# Fitting a minibinder to a TNase-like domain

A surface that mixes exposed hydrophobic side chains with charged ones poses a chemical problem: a binder must cover the greasy patches without stranding the charges beside them. Here that surface belonged to a TNase-like domain-containing protein from the Sinorhizobium/Ensifer group. All structures and effects on binding were computed, and none was tested experimentally.

Target: MHKRLFVIAALAVATNPHAVTSAKAGGNINIIDGDTIRMNGITIRIMELDTPETFRSRCENELVLGLAAKKHLRSLIDSGMVTYEATGTDRYGRTLAKVHVGDINVGQQMIRDGFALRYQPGKDAKLARLRHWCGPDAGLDDTWKNTGTK

Starting binder, 93 residues: MKNSVFVRLVLEADDEDLEDFAKEIIELAILNFLGYKEEDGKLYVYLEIKRRKGMSDRAFKLFADNVIELKASPGKIKVKVSDDGSSVTIVIN

Predicted complex (target, then binder):
């Protein structure tokens, strides 16, 4: 019974043409990957950045860089109070959000610190980022490539 | 070095949040699902971290350690690694 009252109030707020910013403080936060955290039972994909993969890496350099990005994200997350502004949901059910620690935009800080690239949509942009990490012979197929440089 | 690390997750069978977490890990397609059983109010999930073709010993160790660390996330988690490092038991309470 009480749950229906909260739903009605949320719907009324959602009709405001200025997007209602849902800033929420984090509790126990798990770092899934350098651009993905789990907080308060939800998985958040941090907007505007892409980091090297750690679970589906295409080469050793990508794995190493991705683990470094993951560690750096942990240090940022641990440095203060985490809030996020949800802007949508992707097709995998992850919350798309801007994430802040205090006044610091985490995605932009990861890029400034050299641990992430700016996200651009589409396969061509994804391939360019992958080749940045794995070299010019990298492809989007799910195969492991040894680096050709060494 | 070994080409596989075997993982046994031990979950309270009625803990919906932990089951969803285990499903998410399996859905990332990074582990082979070997089976499960329910016994004494617990869910045992058997998984394999398999070396990808061409992966060096260093890369496989880094990869496997990262997967195990993810499963050892929050709260009341105990991790026991076998003496030869070939298997891991993760207990989530």

Target residues are labelled as such; all others are the binder's. Each round altered the template, the best design up to that point. Initially, helix 1 faced target Arg38, while helix 2 and the loop before it reached target Phe55, Glu60, Leu67 and Trp144.

## The charged rim

Round 1 combined Leu28→Tyr, Arg58→Lys and Ala59→Asn, and the variant was far less likely to bind, by the model. No reliable pose emerged. Arg58 had formed a salt bridge with target Glu60, and Ala59 had nestled against target Glu60 and Trp144, where asparagine may have been too bulky.

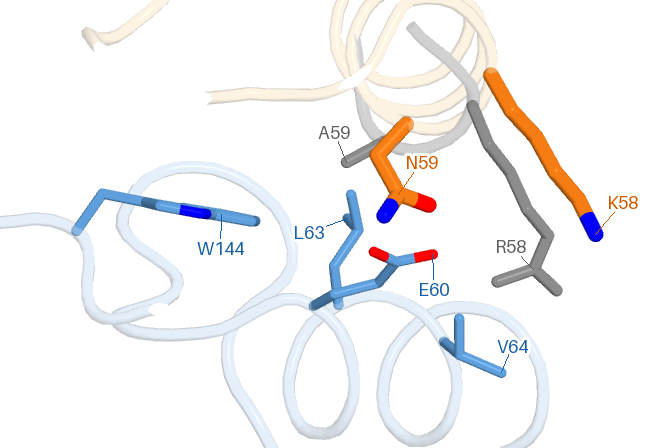
Ala59→Asn and Arg58→Lys on the template's pose near target Glu60 and Trp144, with old side chains gray, new ones orange and target residues blue. Dashes in these pictures mark polar contacts in a single prediction; the discussion ignores those that don't recur across predictions.

Round 2 tried Glu24→Asp, Ile30→Met and Ser56→Ile, giving what was expected to be a much weaker binder. Its placement was uncertain. Isoleucine could not reproduce Ser56's hydrogen bond to target Glu60, and aspartate had less reach toward target Arg38 and Thr43, the partners of Glu24.

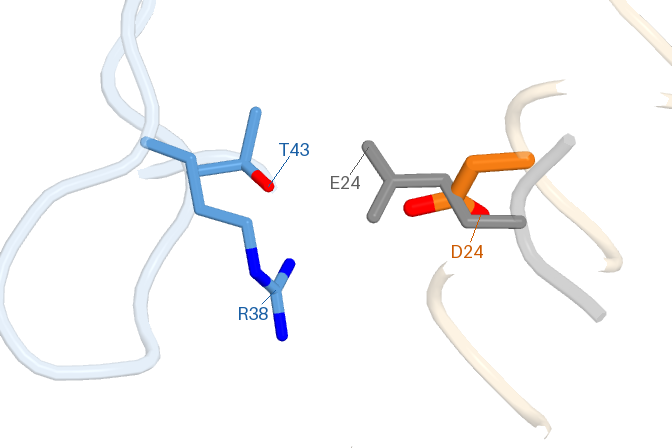
Glu24→Asp on the template's pose, beside target Arg38 and Thr43.

In round 3, Arg52→Lys, Met55→Tyr, Ser56→Lys and Ser73→Tyr proved greatly inferior by the score. Again no pose was dependable. Arg52 had paired with target Asp142 and hydrogen-bonded to the backbone of target Ser57 and Asp142, a network lysine would probably struggle to match. Met55 had rested on target Trp144.

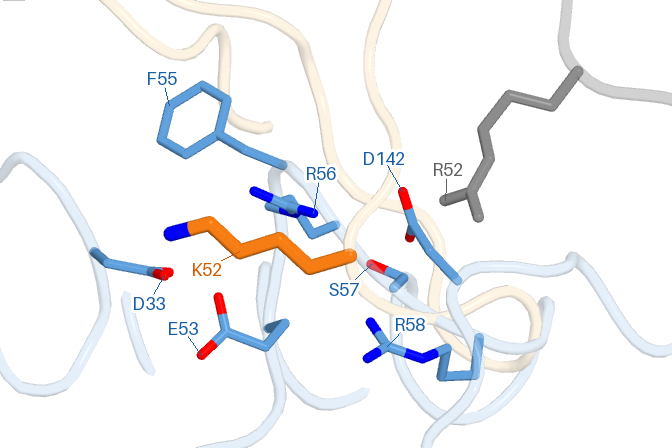
Arg52→Lys on the template's pose, near target Arg56, Ser57 and Asp142.

## The patch at target Ile32 and Phe55

Round 4 introduced Leu18→Glu, Asn32→Lys, Leu70→Thr and Asp84→Thr. The modelled interface improved, and this became the template. Of these positions, only 70 steadily touched the target: threonine kept leucine's packing on target Ile32 and Phe55, and added a hydrogen bond to target Lys70. Its methyl and hydroxyl plausibly suited this boundary between nonpolar and charged surface, though no variant isolated it. As the pose shifted, Asp17 paired with target Arg38 and Phe21 reached target Asn30 and Ile32, while Asn66 left target Phe55.

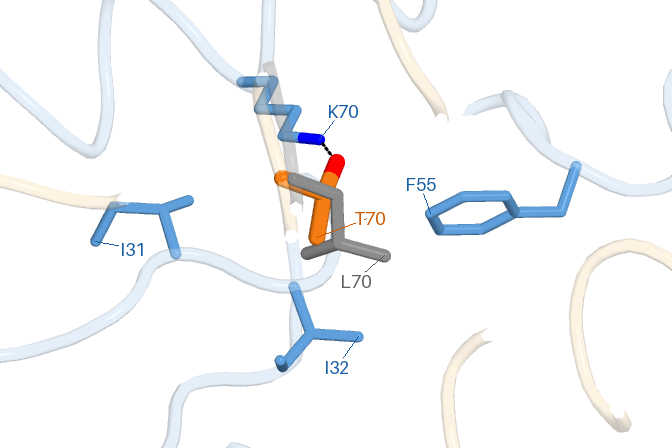
Leu70→Thr near target Ile32, Phe55 and Lys70, with the old binder laid onto the new pose.

Round 5's Phe21→Met, Ile25→Val, Ile26→Met and Leu43→Met were together expected to hurt. Met21 still touched target Asn30 and Arg38 but missed target Ile32, and Val25 no longer brushed that residue either. Thinner coverage of this hydrophobic spot may have been the cost.

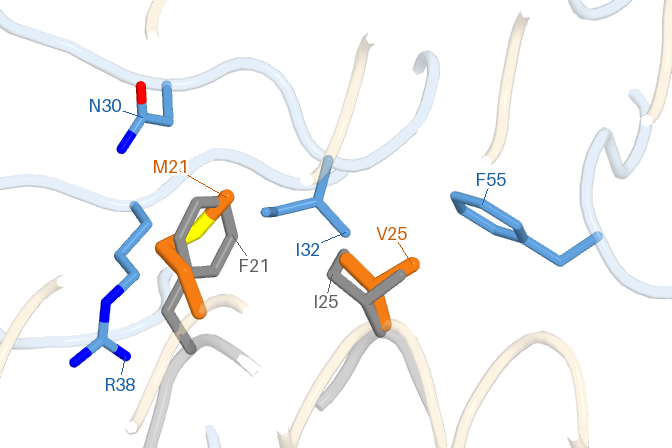
Phe21→Met and Ile25→Val beside target Asn30, Ile32, Arg38 and Phe55.

## Helix 2 and the neighbouring loops

With Glu16→Lys, Glu24→Ser, Ala59→Tyr and Leu62→Tyr, round 6 was much less likely to bind, by the model. It had no trustworthy pose. Large rings replaced Ala59, beside target Trp144, and Leu62, on target Leu67, so crowding was plausible, although Glu24's carboxylate also disappeared.

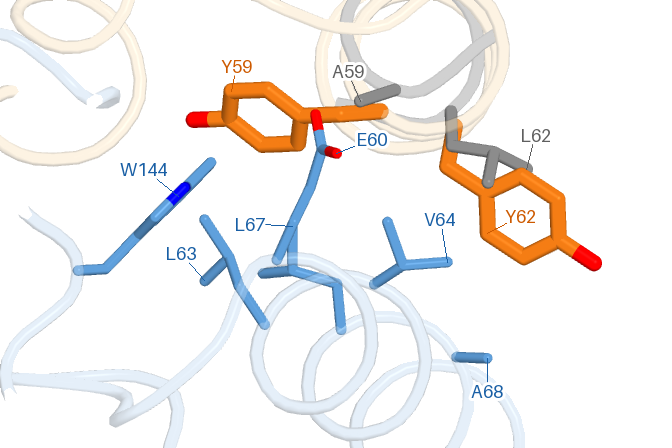
Ala59→Tyr and Leu62→Tyr near target Glu60, Leu67 and Trp144.

Round 7 made Leu11→Trp, Glu16→Ala, Ile30→Tyr and Asn66→Met, which left the score essentially level and the template in place. Met66 traded hydrogen bonds to target Thr54 and Lys70 for packing on target Thr54 and Phe55. Tyr30 exchanged contact with target Arg56 for a hydrogen bond to the backbone of target Phe55, and Arg52 lost its salt bridge. Gains and losses apparently balanced.

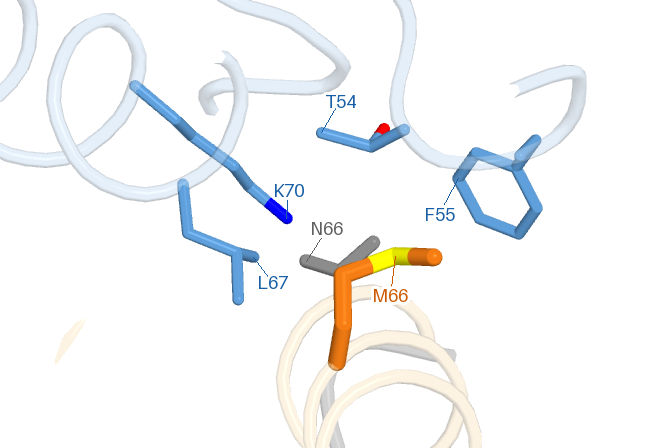
Asn66→Met among target Thr54, Phe55, Leu67 and Lys70.

Round 8 joined Glu24→Asp, Arg52→His and Asn66→Met, and the modelled interface deteriorated sharply. No convincing pose remained. Since Met66 had been tolerated in round 7, suspicion fell on the shortened side chains at 24 and 52; histidine lacked arginine's reach and dependable charge.

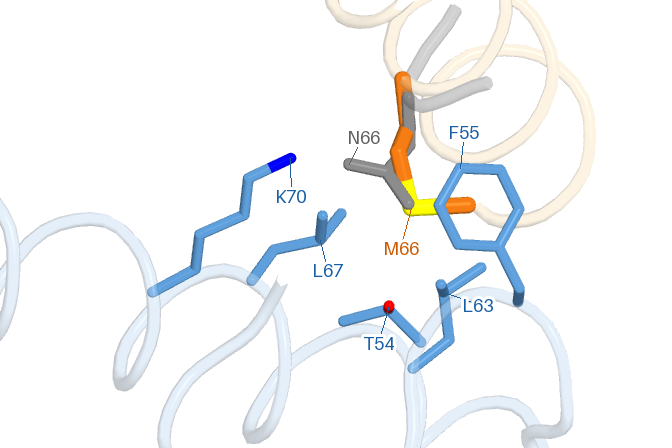
Asn66→Met near target Thr54, Phe55, Leu63, Leu67 and Lys70.

## Helix 1 and its surroundings

The round 9 variant, carrying Asp17→Ile, Asp20→Glu, Ala29→Gly and Leu34→Tyr, was expected to be a weaker binder. Ile17 gave up the salt bridge to target Arg38, and Gly29 lacked the methyl that had touched target Phe55. In the shifted pose, Phe21 lost target Asn30 and Arg38, and Glu24 its hydrogen bond to target Thr43, suggesting that helix 1 had loosened.

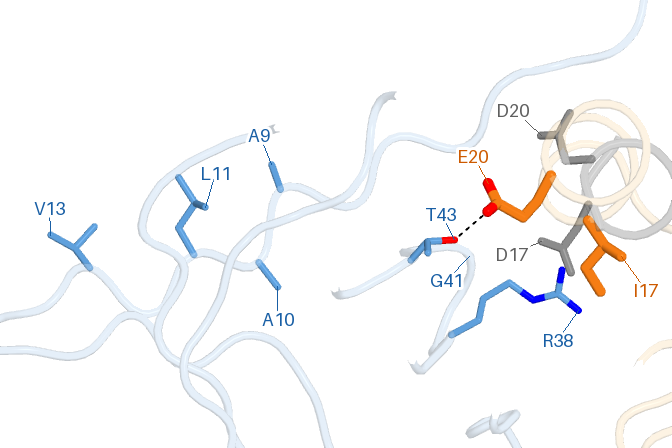
Asp17→Ile and Asp20→Glu near target Arg38, Gly41 and Thr43.

Round 10 brought Lys23→Met, Glu24→Pro, Ala59→Val and Pro74→Trp, a set expected to hurt badly. Val59 preserved alanine's contacts, but Pro24 made none that lasted. The binder moved: Ile30 gained target Phe55, while Asp17 lost target Arg38 and Phe21 lost target Asn30 and Ile32. Proline, unable to donate a backbone hydrogen bond, may have distorted helix 1.

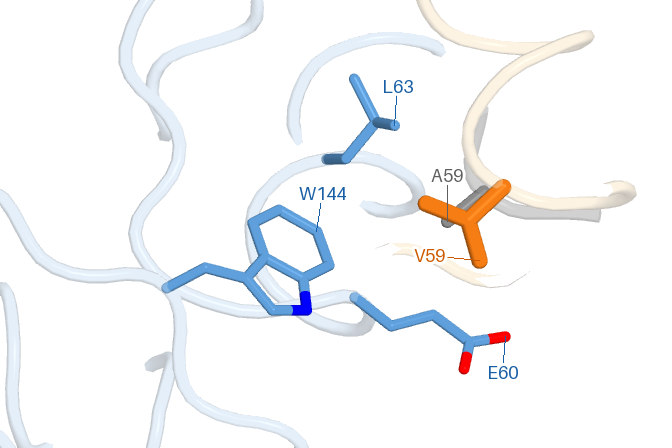
Ala59→Val beside target Glu60, Leu63 and Trp144.

For round 11, the changes were Glu16→Val, Glu19→Arg, Glu24→Asp and Ala29→Glu, and the result was inferior by the score. Glu29 swapped packing on target Phe55 for a salt bridge to target Arg56. Asp24, however, had no steady partner, and Asp17 and Phe21 lost the same contacts as in round 10. The new charge pair apparently could not compensate.

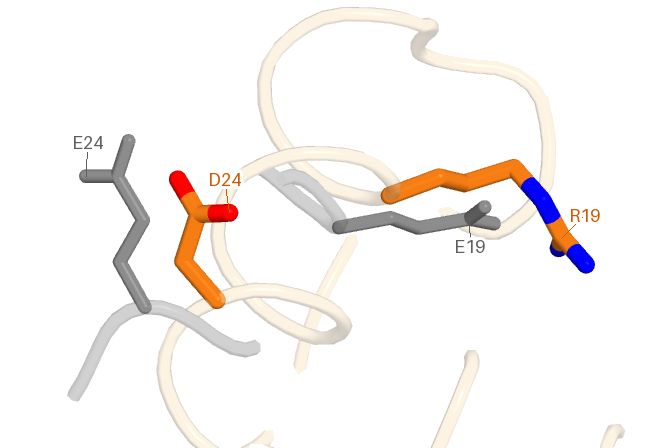
Glu24→Asp and Glu19→Arg, with the old binder laid onto the new pose and no target residue near enough to draw.

Ile26→Val, Leu43→Trp and Pro74→Tyr made the round 12 design less likely to bind, by the model. The pose shifted, with Trp43 meeting target His2 and Tyr74 settling on target Asn30, which proline had only grazed. These added contacts did not explain the decline.

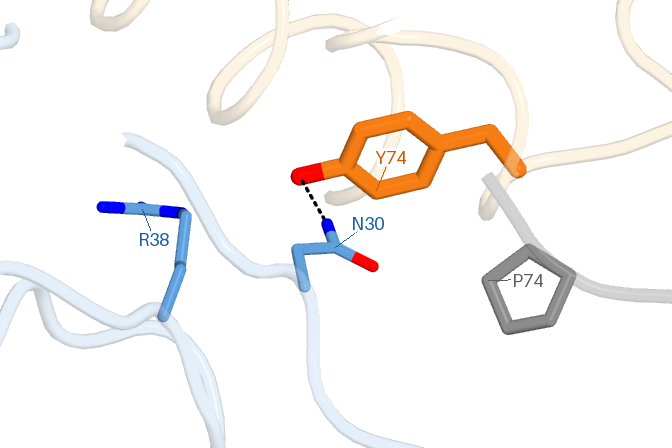
Pro74→Tyr near target Asn30 and Arg38, with the old binder laid onto the new pose.

Round 13 applied Glu19→Gln, Lys23→Gln and Glu24→Leu. The variant was superior by the score and became the template. Positions 19 and 23 had lacked steady contacts; now both glutamines lay against target Leu5, and Gln23 and Phe33 met target Phe6. Uncharged side chains may have suited this hydrophobic helix better. Leu24 only skimmed target Arg38 and Thr43, and Arg52 came near the like-charged target Arg56. Glu24's salt bridge was therefore dispensable here, and leucine perhaps supported helix 1 better than aspartate, serine or proline had.

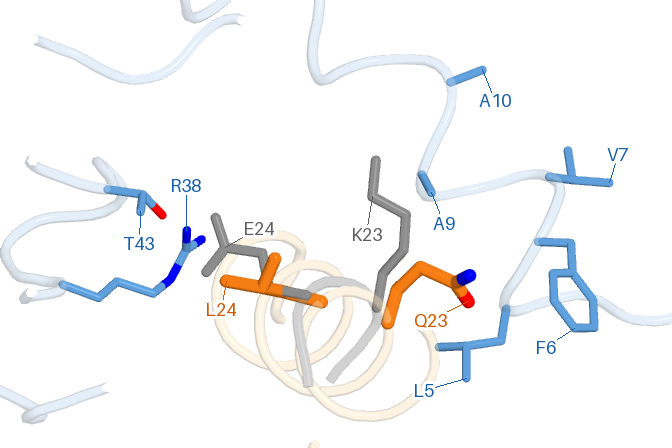
Lys23→Gln and Glu24→Leu near target Leu5, Phe6, Arg38 and Thr43.

## Around target Phe55, Arg56 and Leu67

Round 14 tested Gln23→Ala, Leu28→Ile, Phe33→Val and Val67→Ile; the modelled interface held about steady, and the template stayed. Ile28 and Ile67 maintained the packing on target Phe55, as might be expected of similar aliphatic groups. Ala23 touched target Ile8 instead of target Leu5 and Phe6, and Val33 lost target Phe6, so those contacts seemed negotiable.

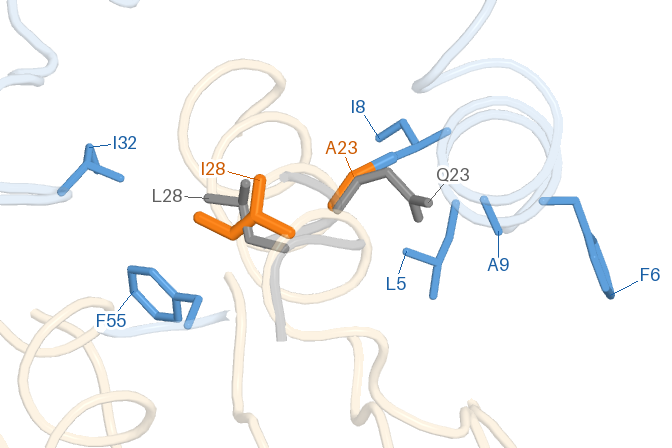
Gln23→Ala and Leu28→Ile near target Leu5, Phe6, Ile8 and Phe55.

Round 15 combined Glu16→Met, Ile25→Tyr, Leu62→Arg and Lys76→Met, yielding what was expected to be a far weaker binder. Arg62 lay on target Val64 rather than target Leu67. In the altered pose Tyr36 gained target Leu5, but Asp17 lost target Arg38, Leu28 left target Phe55, and Ser56 released target Glu60. Larger side chains at 25 and 62 may have displaced both helices.

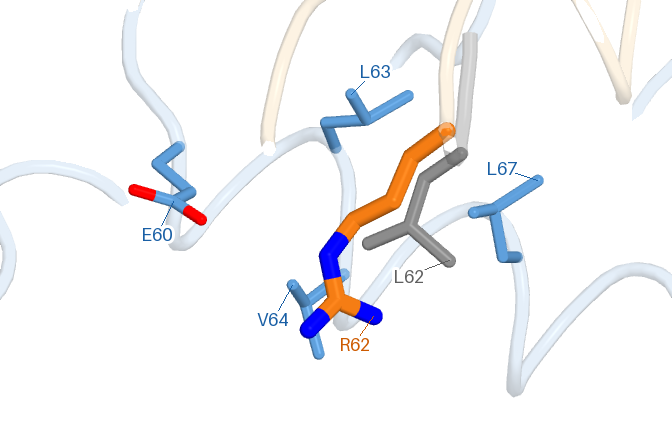
Leu62→Arg beside target Glu60, Leu63, Val64 and Leu67.

In round 16, Glu27→Leu, Leu28→Ile and Ile30→Arg were expected neither to help nor to hurt, and were not kept. The pose moved, letting the backbone at 27 and 28 hydrogen-bond to target Arg56 and Asp20 pair with target Arg4. Arg30 bridged to target Asp142 but sat near the positive target Arg56, and Gln23 lost target Phe6, perhaps cancelling the gains.

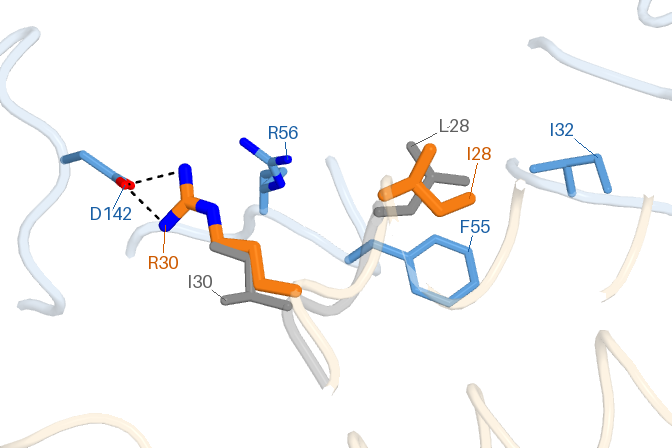
Leu28→Ile and Ile30→Arg near target Phe55, Arg56 and Asp142.

## What the target wanted

The best design came from round 13 and also carried the round 4 changes. It had a confidently predicted interface and was far superior to the start by the score.

Final binder: MKNSVFVRLVLEADDEDEQDFAQLIIELAILKFLGYKEEDGKLYVYLEIKRRKGMSDRAFKLFADNVIETKASPGKIKVKVSDTGSSVTIVIN

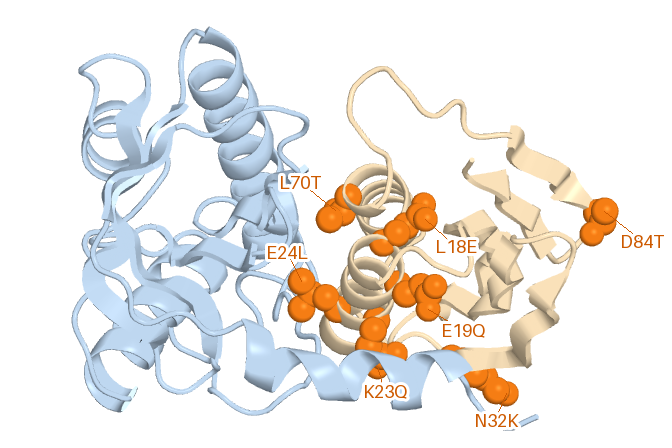
The final complex, with the target pale blue, the binder pale orange and side chains differing from the start as orange spheres.

The predictions favored nonpolar cover for target Phe55 from Leu28, Ala29, Phe63 and Val67, with isoleucine tolerated at 28 and 67. They also favored an aromatic Phe21 over target Ile32, compact Ala59 and Met55 by target Trp144, and Leu62 on target Leu67. Around this core, the preferred designs placed Asp17 against target Arg38, Arg52 against target Asp142, Ser56 and Arg58 against target Glu60, and Thr70 beside target Lys70. Uncharged residues at 19, 23 and 24 accompanied contact with the target's N-terminal helix, while positions 30 and 66 accepted varied chemistry.

Because changes came in groups, the warnings remained inferences. The predictions disfavored aspartate, serine or proline at 24, replacing Arg52 or Ser56, enlarging Ala59 or Leu62, and gaining peripheral contacts at the expense of those made by Asp17 and Phe21.